Changing an antibody Fv against a cupin protein

The target is a cupin type-2 domain-containing protein, possibly just one domain of it: MEPVDFDDAETYEPDEGWGRKALAGSDKFTFEWFEKPAGHSSPMHDHENEQVCVCLEGELTIYTEDDSVTLHEYDSVHLDSWEEHRVENTGDERAVGLDVFAPGRSFDFWTDRQ

The starting antibody, numbered sequentially along each chain, is: VH: QVQLQESGPGLVKPSETLSLTCTVSGFFDSWYNYHWVRQAPGKGLEWLGVIDGDEETTYNTPFTSRLTISVDTSKNQFSLKLSSVTAADTAVYYCARSLTYYFKHWGQGTLVTVSS VL: EIVLTQSPDFQSVTPKEKVTITCRASQSVSSSLHWYQQKPDQSPKLLIKHASYLHSGIPSRFSGSGSGTDFTLTINSLEAEDAATYYCQQSYSDIWTFGQGTKLEIK

A model of the two together, with the target as the first chain:
């Protein structure tokens, strides 16, 4: 059993007000917590990992090239391996979400690439 | 739904410049890359080059001296110019879009014939 | 330049049979190899990305495998609509290249 304390979790801020925390995980899957200020959109990207995004607070819209879905509190969406996507806070308040990756994604994704 | 459409003259004289425009309907963002690919009659696909969101270009080696790819974001267009053409440049020309690694979206292609 | 050599150049095939097409790279492309289908007078259509990942909406009879230099596209139980030319493409290098193509025709 390998716990991660939220307050001690590895943290990175890719953009002002866009924060990310590395939560518990394994080689098979990892969890990342994130927050976004109102109106913030991450850039379109893809990766090998399958992903589930869960909205924990506020409103998050996930765009693929051909579609979009808006998640409200506790809604979730699955993204296939190499499915192009971006995440936007389409609400007027701070949003909080959870990203799950399978297989696990190293948090070095953020610190090595940005 | 994004769509790409090639336009330009179907006939070009030898030694002149082949000029094509691709119009991107819908979404034209800086994180995509825009490519030209051609196919001579009865032959395979040949990648010509790419322009990215920072307007930086990469050209396939045989074309580095003759090829110019440019973009006009105000018109959602990118263009190809191939100078000093010969009969060997007769082909169907495709525009295509990628995010990083491969082509999901292609134009329908336009035949350009180089003939006197 | 990374050269992609496909085999065979041409194959006449019978419906419901298994078909394999190979693509060999002149140097390692890791898994940055993708497969396209092109029907006569049509634009290419993405089938397989990153060697083995089936693109959305593509029938499950298509599959891809390999890494490094040797790659295979497999059509499991061929259908008449699969008559087309198939291309591999690499994006490992800044200069992208295609294989020469493999044409499948129905007997």
């Amino acid at each position: 059993m390998e716990p991660v304390d939220f307050d001690d979790a590895e943290t990175y801020e890719p953009d002002e007000g866009w924060g990310r925390k590395a939560l518990a995980g394994s080689d098979k899957f990892t969890f990342e917590w994130f927050e976004k200020p109102a109106g913030h959109s991450s850039p379109m990207h893809d990766h090998e990992n399958e992903q589930v995004c869960v909205c924990l607070e506020g409103e998050l819209t996930i765009y693929t090239e051909d579609d979009s879905v808006t998640l409200h509190e506790y809604d979730s969406v699955h993204l296939d391996s190499w499915e192009e996507h971006r995440v936007e806070n389409t609400g007027d308040e701070r949003a909080v979400g959870l990203d799950v990756f399978a297989p696990g994604r190293s948090f070095d994704f953020w610190t090595d690439r940005q | 739904q994004v769509q790409l459409q090639e336009s330009g003259p179907g006939l070009v004289k030898p030694s002149e410049t082949l000029s094509l425009t691709c119009t991107v309907s819908g979404f034209f963002d800086s994180w995509y890359n825009y490519h030209w690919v051609r196919q001579a009659p009865g032959k395979g696909l040949e990648w010509l080059g790419v322009i990215d969101g920072d307007e930086e270009t990469t050209y396939n080696t045989p074309f580095t001296s003759r090829l110019t790819i440019s973009v006009d974001t105000s018109k959602n267009q990118f263009s190809l110019k191939l100078s000093s053409v010969t009969a060997a440049d007769t082909a169907v020309y495709y525009c295509a879009r990628s995010l990083t690694y491969y082509f999901k979206h292609w134009g329908q292609g336009t035949l350009v014939t180089v003939s006197s | 330049e990374i050269v992609l050599t496909q085999s065979p150049d041409f194959q006449s095939v019978t419906p419901k049979e298994k078909v394999t097409i190979t693509c060999r790279a002149s140097q390692s492309v890791s898994s940055s190899l993708h497969w396209y289908q092109q029907k006569p007078d049509q634009s290419p259509k993405l089938l397989i990305k990153h060697a083995s990942y089936l693109h959305s909406g593509i029938p499950s009879r298509f599959s891809g495998s390999g890494s490094g230099t040797d790659f295979t596209l497999t059509i499991n139980s061929l259908e008449a609509e699969d008559a087309a030319t198939y291309y591999c493409q690499q994006s490992y290098s800044d200069i992208w290249t295609f294989g020469q193509g493999t044409k499948l025709e129905i007997k």

All structures and shifts in binding here are computed, not measured.

Light Tyr53 rests against target Glu48, Ser81 and Trp82, hydrogen-bonding to Glu48. With light Y53S, would the antibody hold on more firmly? No, less firmly, by prediction. No reliable pose emerges, but serine is probably too short to replace the ring.

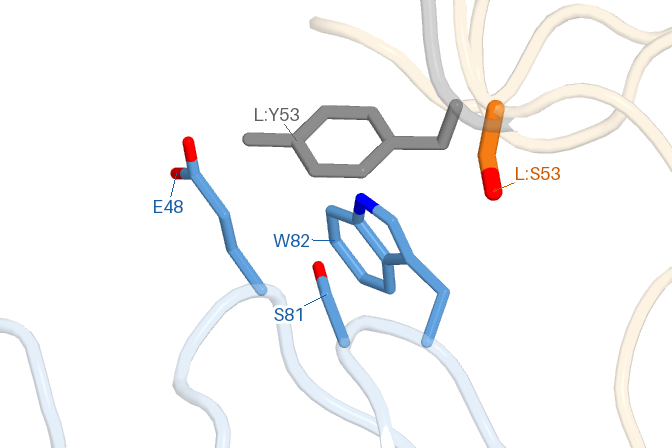
Light Y53S beside target Glu48, Ser81 and Trp82, with the old side chain gray, the new one orange and target residues blue. These views use one predicted model apiece and draw its polar contacts as dashes; the text follows the consensus of the predictions, so the two can differ.

Heavy Tyr32 leans on target Glu65. Is heavy Y32F harmful or helpful? Very harmful, the prediction says, and the pose is uncertain. Only the hydroxyl is removed, which suggests that it matters beside this acidic surface.

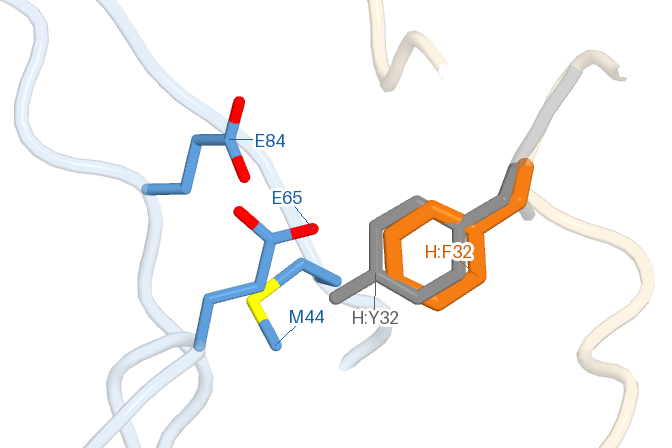
Heavy Y32F, overlaid on the earlier pose, with target Met44, Glu65 and Glu84.

Heavy His105 also touches target Glu65. Does heavy H105N improve affinity? No, predicted affinity is poorer. Without a dependable pose, we can only suppose that a small neutral amide offers the glutamate less.

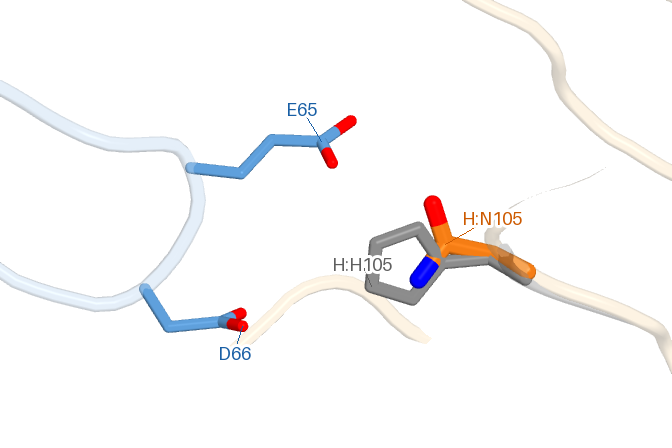
Heavy H105N, overlaid on the earlier pose, with target Glu65 and Asp66.

Replace that same histidine through heavy H105R: better binder, worse or equivalent? Better, as modelled, and this candidate replaces the start as the working design. Arginine keeps touching target Glu65 and forms salt bridges with it and Asp66, so length and positive charge seem to supply what asparagine could not.

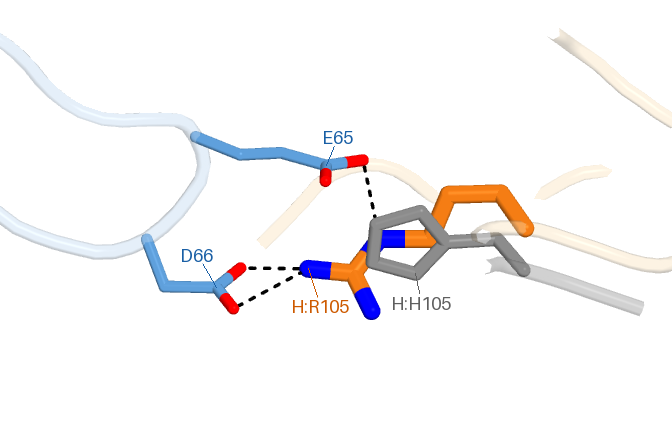
Heavy H105R with target Glu65 and Asp66.

Heavy Trp31 lies against target Pro43, Met44 and Arg86. Would heavy W31L tighten the hold? No, the predicted hold is far weaker, with no settled pose. Leucine presumably cannot cover the surface that the broad indole spans.

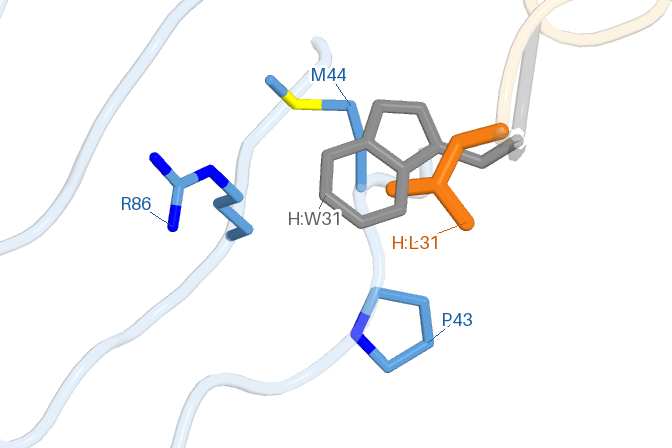
Heavy W31L, overlaid on the earlier pose, with target Pro43, Met44 and Arg86.

Heavy Tyr32 now hydrogen-bonds to target Glu84, while heavy Leu99 nestles among target Met44, His45, Asp46 and Glu84. Do heavy Y32F and L99I together harm or help? They do great harm in the prediction, leaving no trustworthy pose. Losing the hydroxyl may be enough, given its earlier cost, so isoleucine's share is unknown.

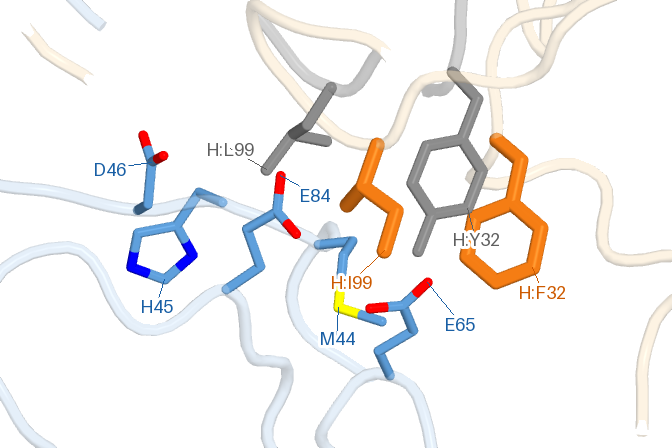
Heavy L99I and Y32F with target Met44, His45, Asp46, Glu65 and Glu84.

Unlike heavy Leu99, heavy Phe28 has no steady target contact. Does pairing heavy F28W with L99F give better affinity than the working design has? No, computed affinity is far poorer, and the pose is unresolved. A ring at heavy position 99 may fit badly, though either change could be responsible.

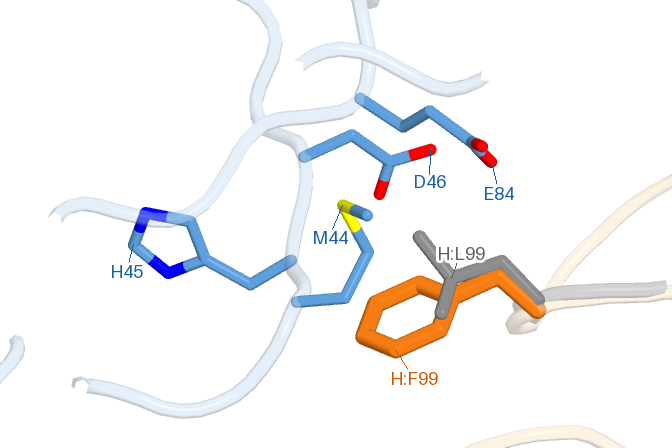
Heavy L99F, overlaid on the earlier pose, with target Met44, His45, Asp46 and Glu84.

Change only that leucine, with heavy L99Y: better, worse or equivalent? A much worse binder is predicted. The pose is again unreliable, but the result strengthens the suspicion that this spot cannot house an aromatic ring.

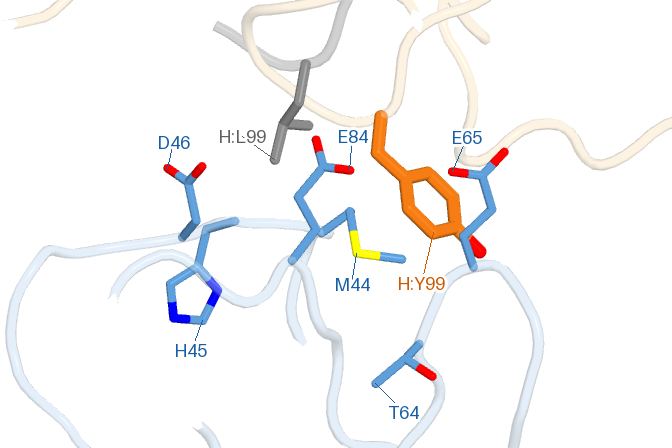
Heavy L99Y with target Met44, His45, Asp46, Glu65 and Glu84.

Heavy L99N makes the same position polar, and light S91D alters a serine with no steady target contact. Would the pair hold more firmly? Yes, the modelled hold is firmer, and both enter the working design. Heavy Asn99 touches target Met44 and hydrogen-bonds to Glu84, while light Asp91 has no steady partner in this candidate.

The pose shifts as well. Heavy Asp29 gains a salt bridge to target Arg86, heavy Trp31 trades its packing against target Pro43 and Met44 for Ser41, and heavy Arg105 loses its bridge to target Asp66. The new polar contacts may explain the gain, but neither change can be credited alone.

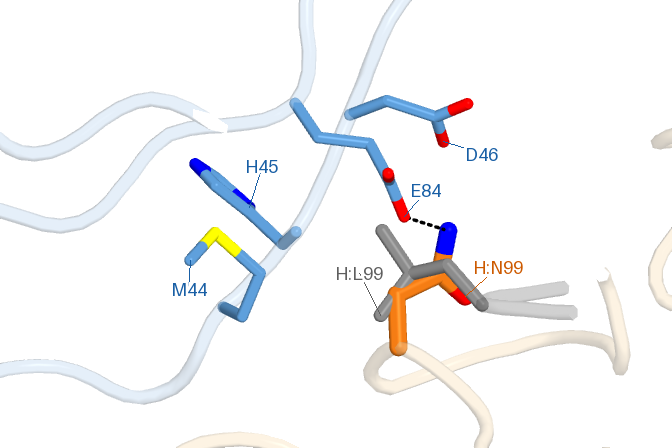
Heavy L99N with target Met44, His45, Asp46 and Glu84.

Is heavy N99F, which removes the amide bonded to target Glu84, harmful or helpful? Severely harmful, as computed. In a shifted pose, phenylalanine meets target Pro43, His45 and Arg113, its backbone bonding to Arg113, while heavy Asp29 loses target Arg86. The ring appears to find room only by displacing the antibody.

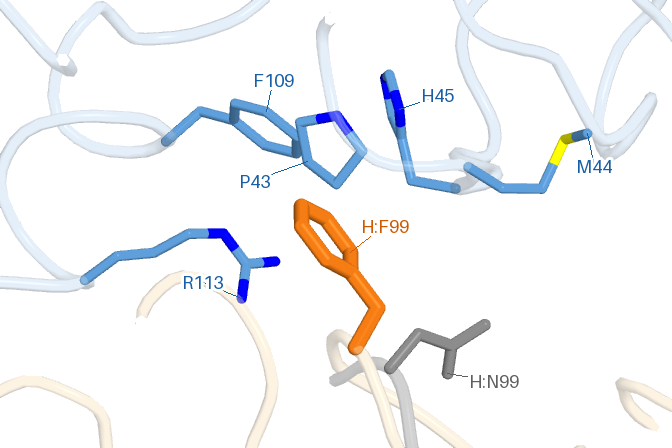
Heavy N99F, with the old binder overlaid on the new pose, near target Pro43, Met44, His45, Phe109 and Arg113.

Light Ser32 makes no lasting contact with the target. Does light S32A raise affinity? Yes, predicted affinity is better, and the change is kept. Alanine only grazes target Arg113, but light Tyr92 now settles against that arginine, so the benefit may be indirect.

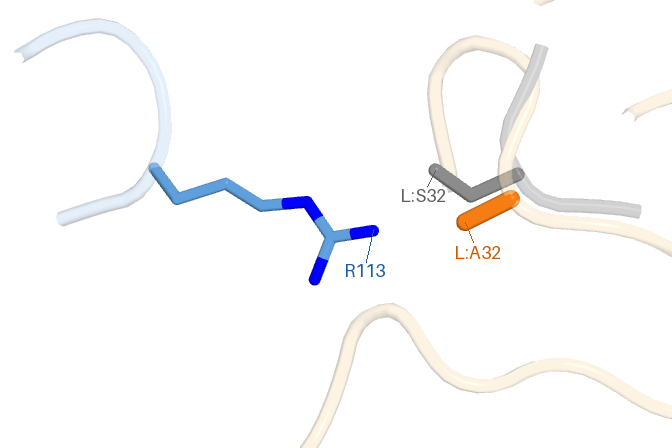
Light S32A with target Arg113.

Light Tyr53 still bonds to target Glu48 and lies against Trp82. How does light Y53H compare: better, worse or equivalent? Far worse, by prediction. Histidine touches and hydrogen-bonds to target Trp82 but gives up Glu48, probably for lack of reach. Heavy Trp31 and Tyr32 also lose their bonds to target Met44 and Glu84, respectively.

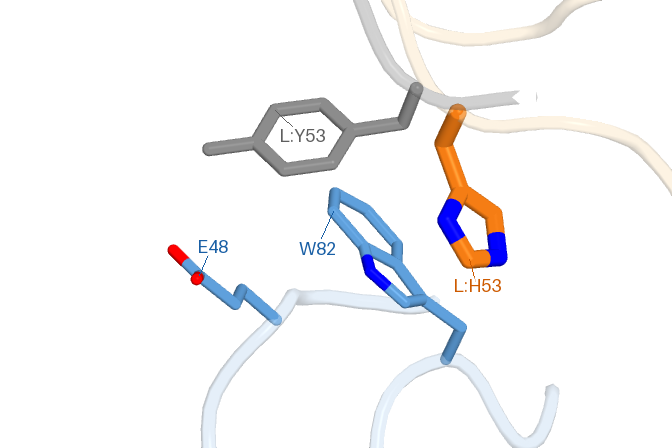
Light Y53H with target Glu48 and Trp82.

Heavy Trp31 touches target Ser41 and Arg86 and shares a backbone hydrogen bond with Met44. Light Lys49 forms a salt bridge with target Asp46 and touches Trp82. Would heavy W31E with light K49L grip more firmly? No, a weaker grip is expected. Glutamate keeps the tryptophan's partners, but leucine keeps only target Trp82, and some light-chain contacts with target Glu48 and Arg113 lapse. The missing lysine charge is a plausible cause, though it is not tested alone.

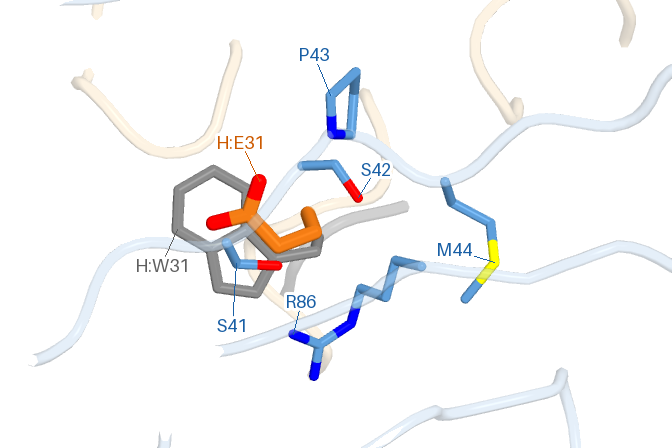
Heavy W31E with target Ser41, Ser42, Pro43, Met44 and Arg86.

Heavy Asn99 bonds to target Glu84, and heavy Thr100 uses both backbone and hydroxyl to bond to the backbone of target Met44. Are heavy N99L and T100K together harmful or helpful? Very harmful, as modelled. The pose moves and leucine regains its old contacts, but the salt bridge to target Arg86 breaks. Lysine lands near target Arg113, where like charges probably repel.

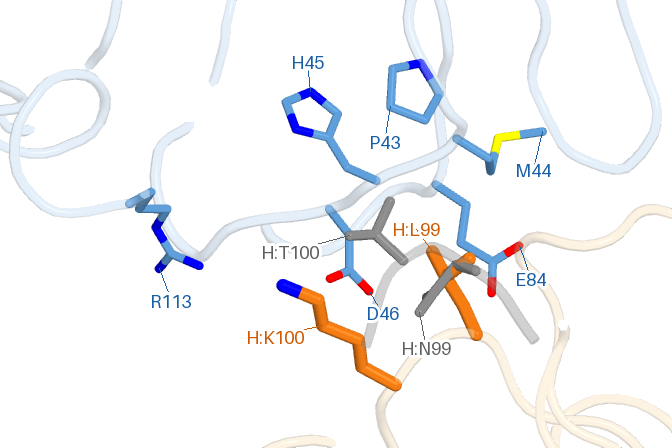
Heavy N99L and T100K with target Met44, His45, Asp46, Glu84 and Arg113.

Heavy Asp29 supplies that bridge to target Arg86. Does heavy D29W bring better affinity? No, computed affinity falls sharply. Tryptophan finds no steady partner, heavy Trp31 leaves target Ser41, and heavy Tyr32 leaves target Glu84. The charge pair seems to anchor this whole loop.

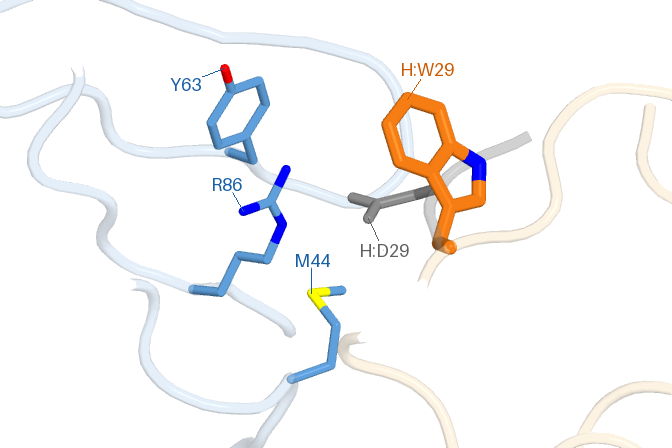
Heavy D29W with target Met44, Tyr63 and Arg86.

Heavy Arg105 pairs with target Glu65, and light Asp91 by now holds target Arg113 through a salt bridge and a backbone hydrogen bond. Take heavy R105W with light D91I: better, worse or equivalent? Much worse, in the prediction. Neither new residue engages the target steadily, and heavy Tyr32 and Arg97 lose target Glu84 and Glu65, respectively. Trading matched charges for hydrophobic groups is the likely cost, though we cannot divide it between the changes.

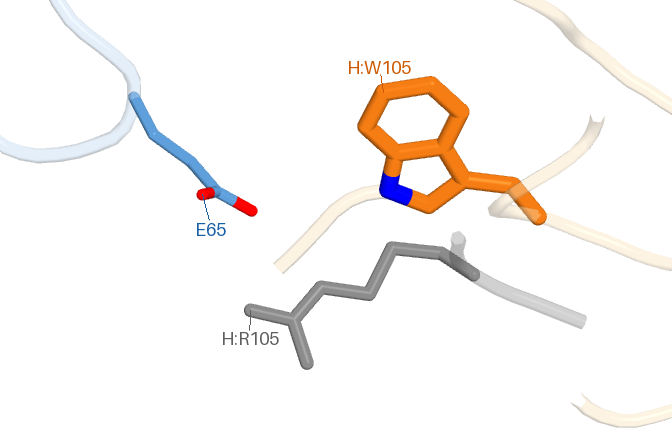
Heavy R105W with target Glu65.

Return to heavy Thr100, bonded to the backbone of target Met44. Would heavy T100K alone hold more firmly? No, far less firmly, as computed. Lysine makes no stable contact, the pose shifts, and the bridge to target Arg86 is lost again. This change is thus damaging even with heavy Asn99 present, probably because threonine's hydrogen bonds help position the loop.

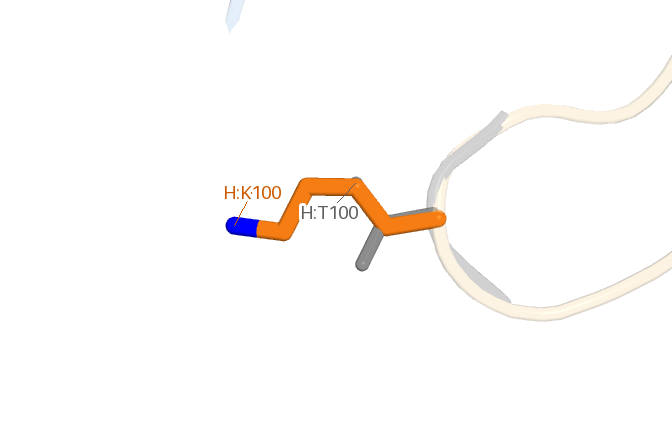
Heavy T100K, with the old binder overlaid on the new pose and no target residue near enough to draw.

The best design overall carries heavy L99N and H105R with light S32A and S91D, and is predicted to bind far better than the start, with a confidently modelled interface. Its sequence is: VH: QVQLQESGPGLVKPSETLSLTCTVSGFFDSWYNYHWVRQAPGKGLEWLGVIDGDEETTYNTPFTSRLTISVDTSKNQFSLKLSSVTAADTAVYYCARSNTYYFKRWGQGTLVTVSS VL: EIVLTQSPDFQSVTPKEKVTITCRASQSVSSALHWYQQKPDQSPKLLIKHASYLHSGIPSRFSGSGSGTDFTLTINSLEAEDAATYYCQQDYSDIWTFGQGTKLEIK

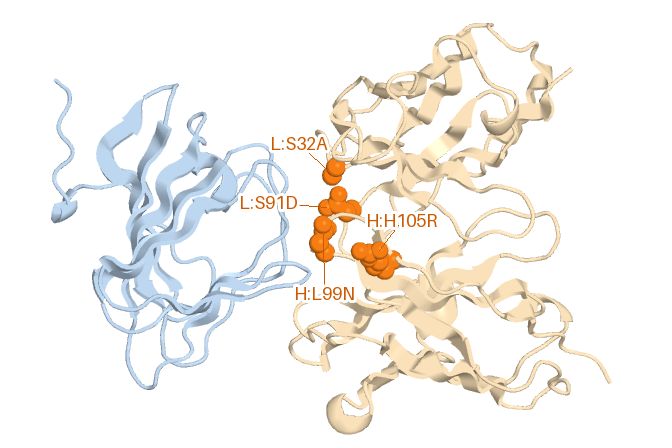
The final complex, with the target pale blue, the binder pale orange and side chains that differ from the start as orange spheres.

What, then, does this target want? The predictions favor matched charges. Basic heavy Arg97, Lys104 and Arg105 face target Glu65, and light Lys49 faces target Asp46. Acidic heavy Asp29 and light Asp91 meet target Arg86 and Arg113, respectively.

They also favor compact polar residues at the center, with heavy Asn99 bonding to target Glu84 and heavy Thr100 to the backbone of target Met44. Around these, they prefer tyrosines with their hydroxyls at heavy 32 and light 53, for target Glu84 and Glu48, and a broad ring at heavy 31. Alanine at light 32 seems to help light Tyr92 reach target Arg113. The predictions discourage aromatic rings at heavy 99, lysine at heavy 100, trimming the contacting aromatics, and replacing salt-bridging residues with hydrophobic ones.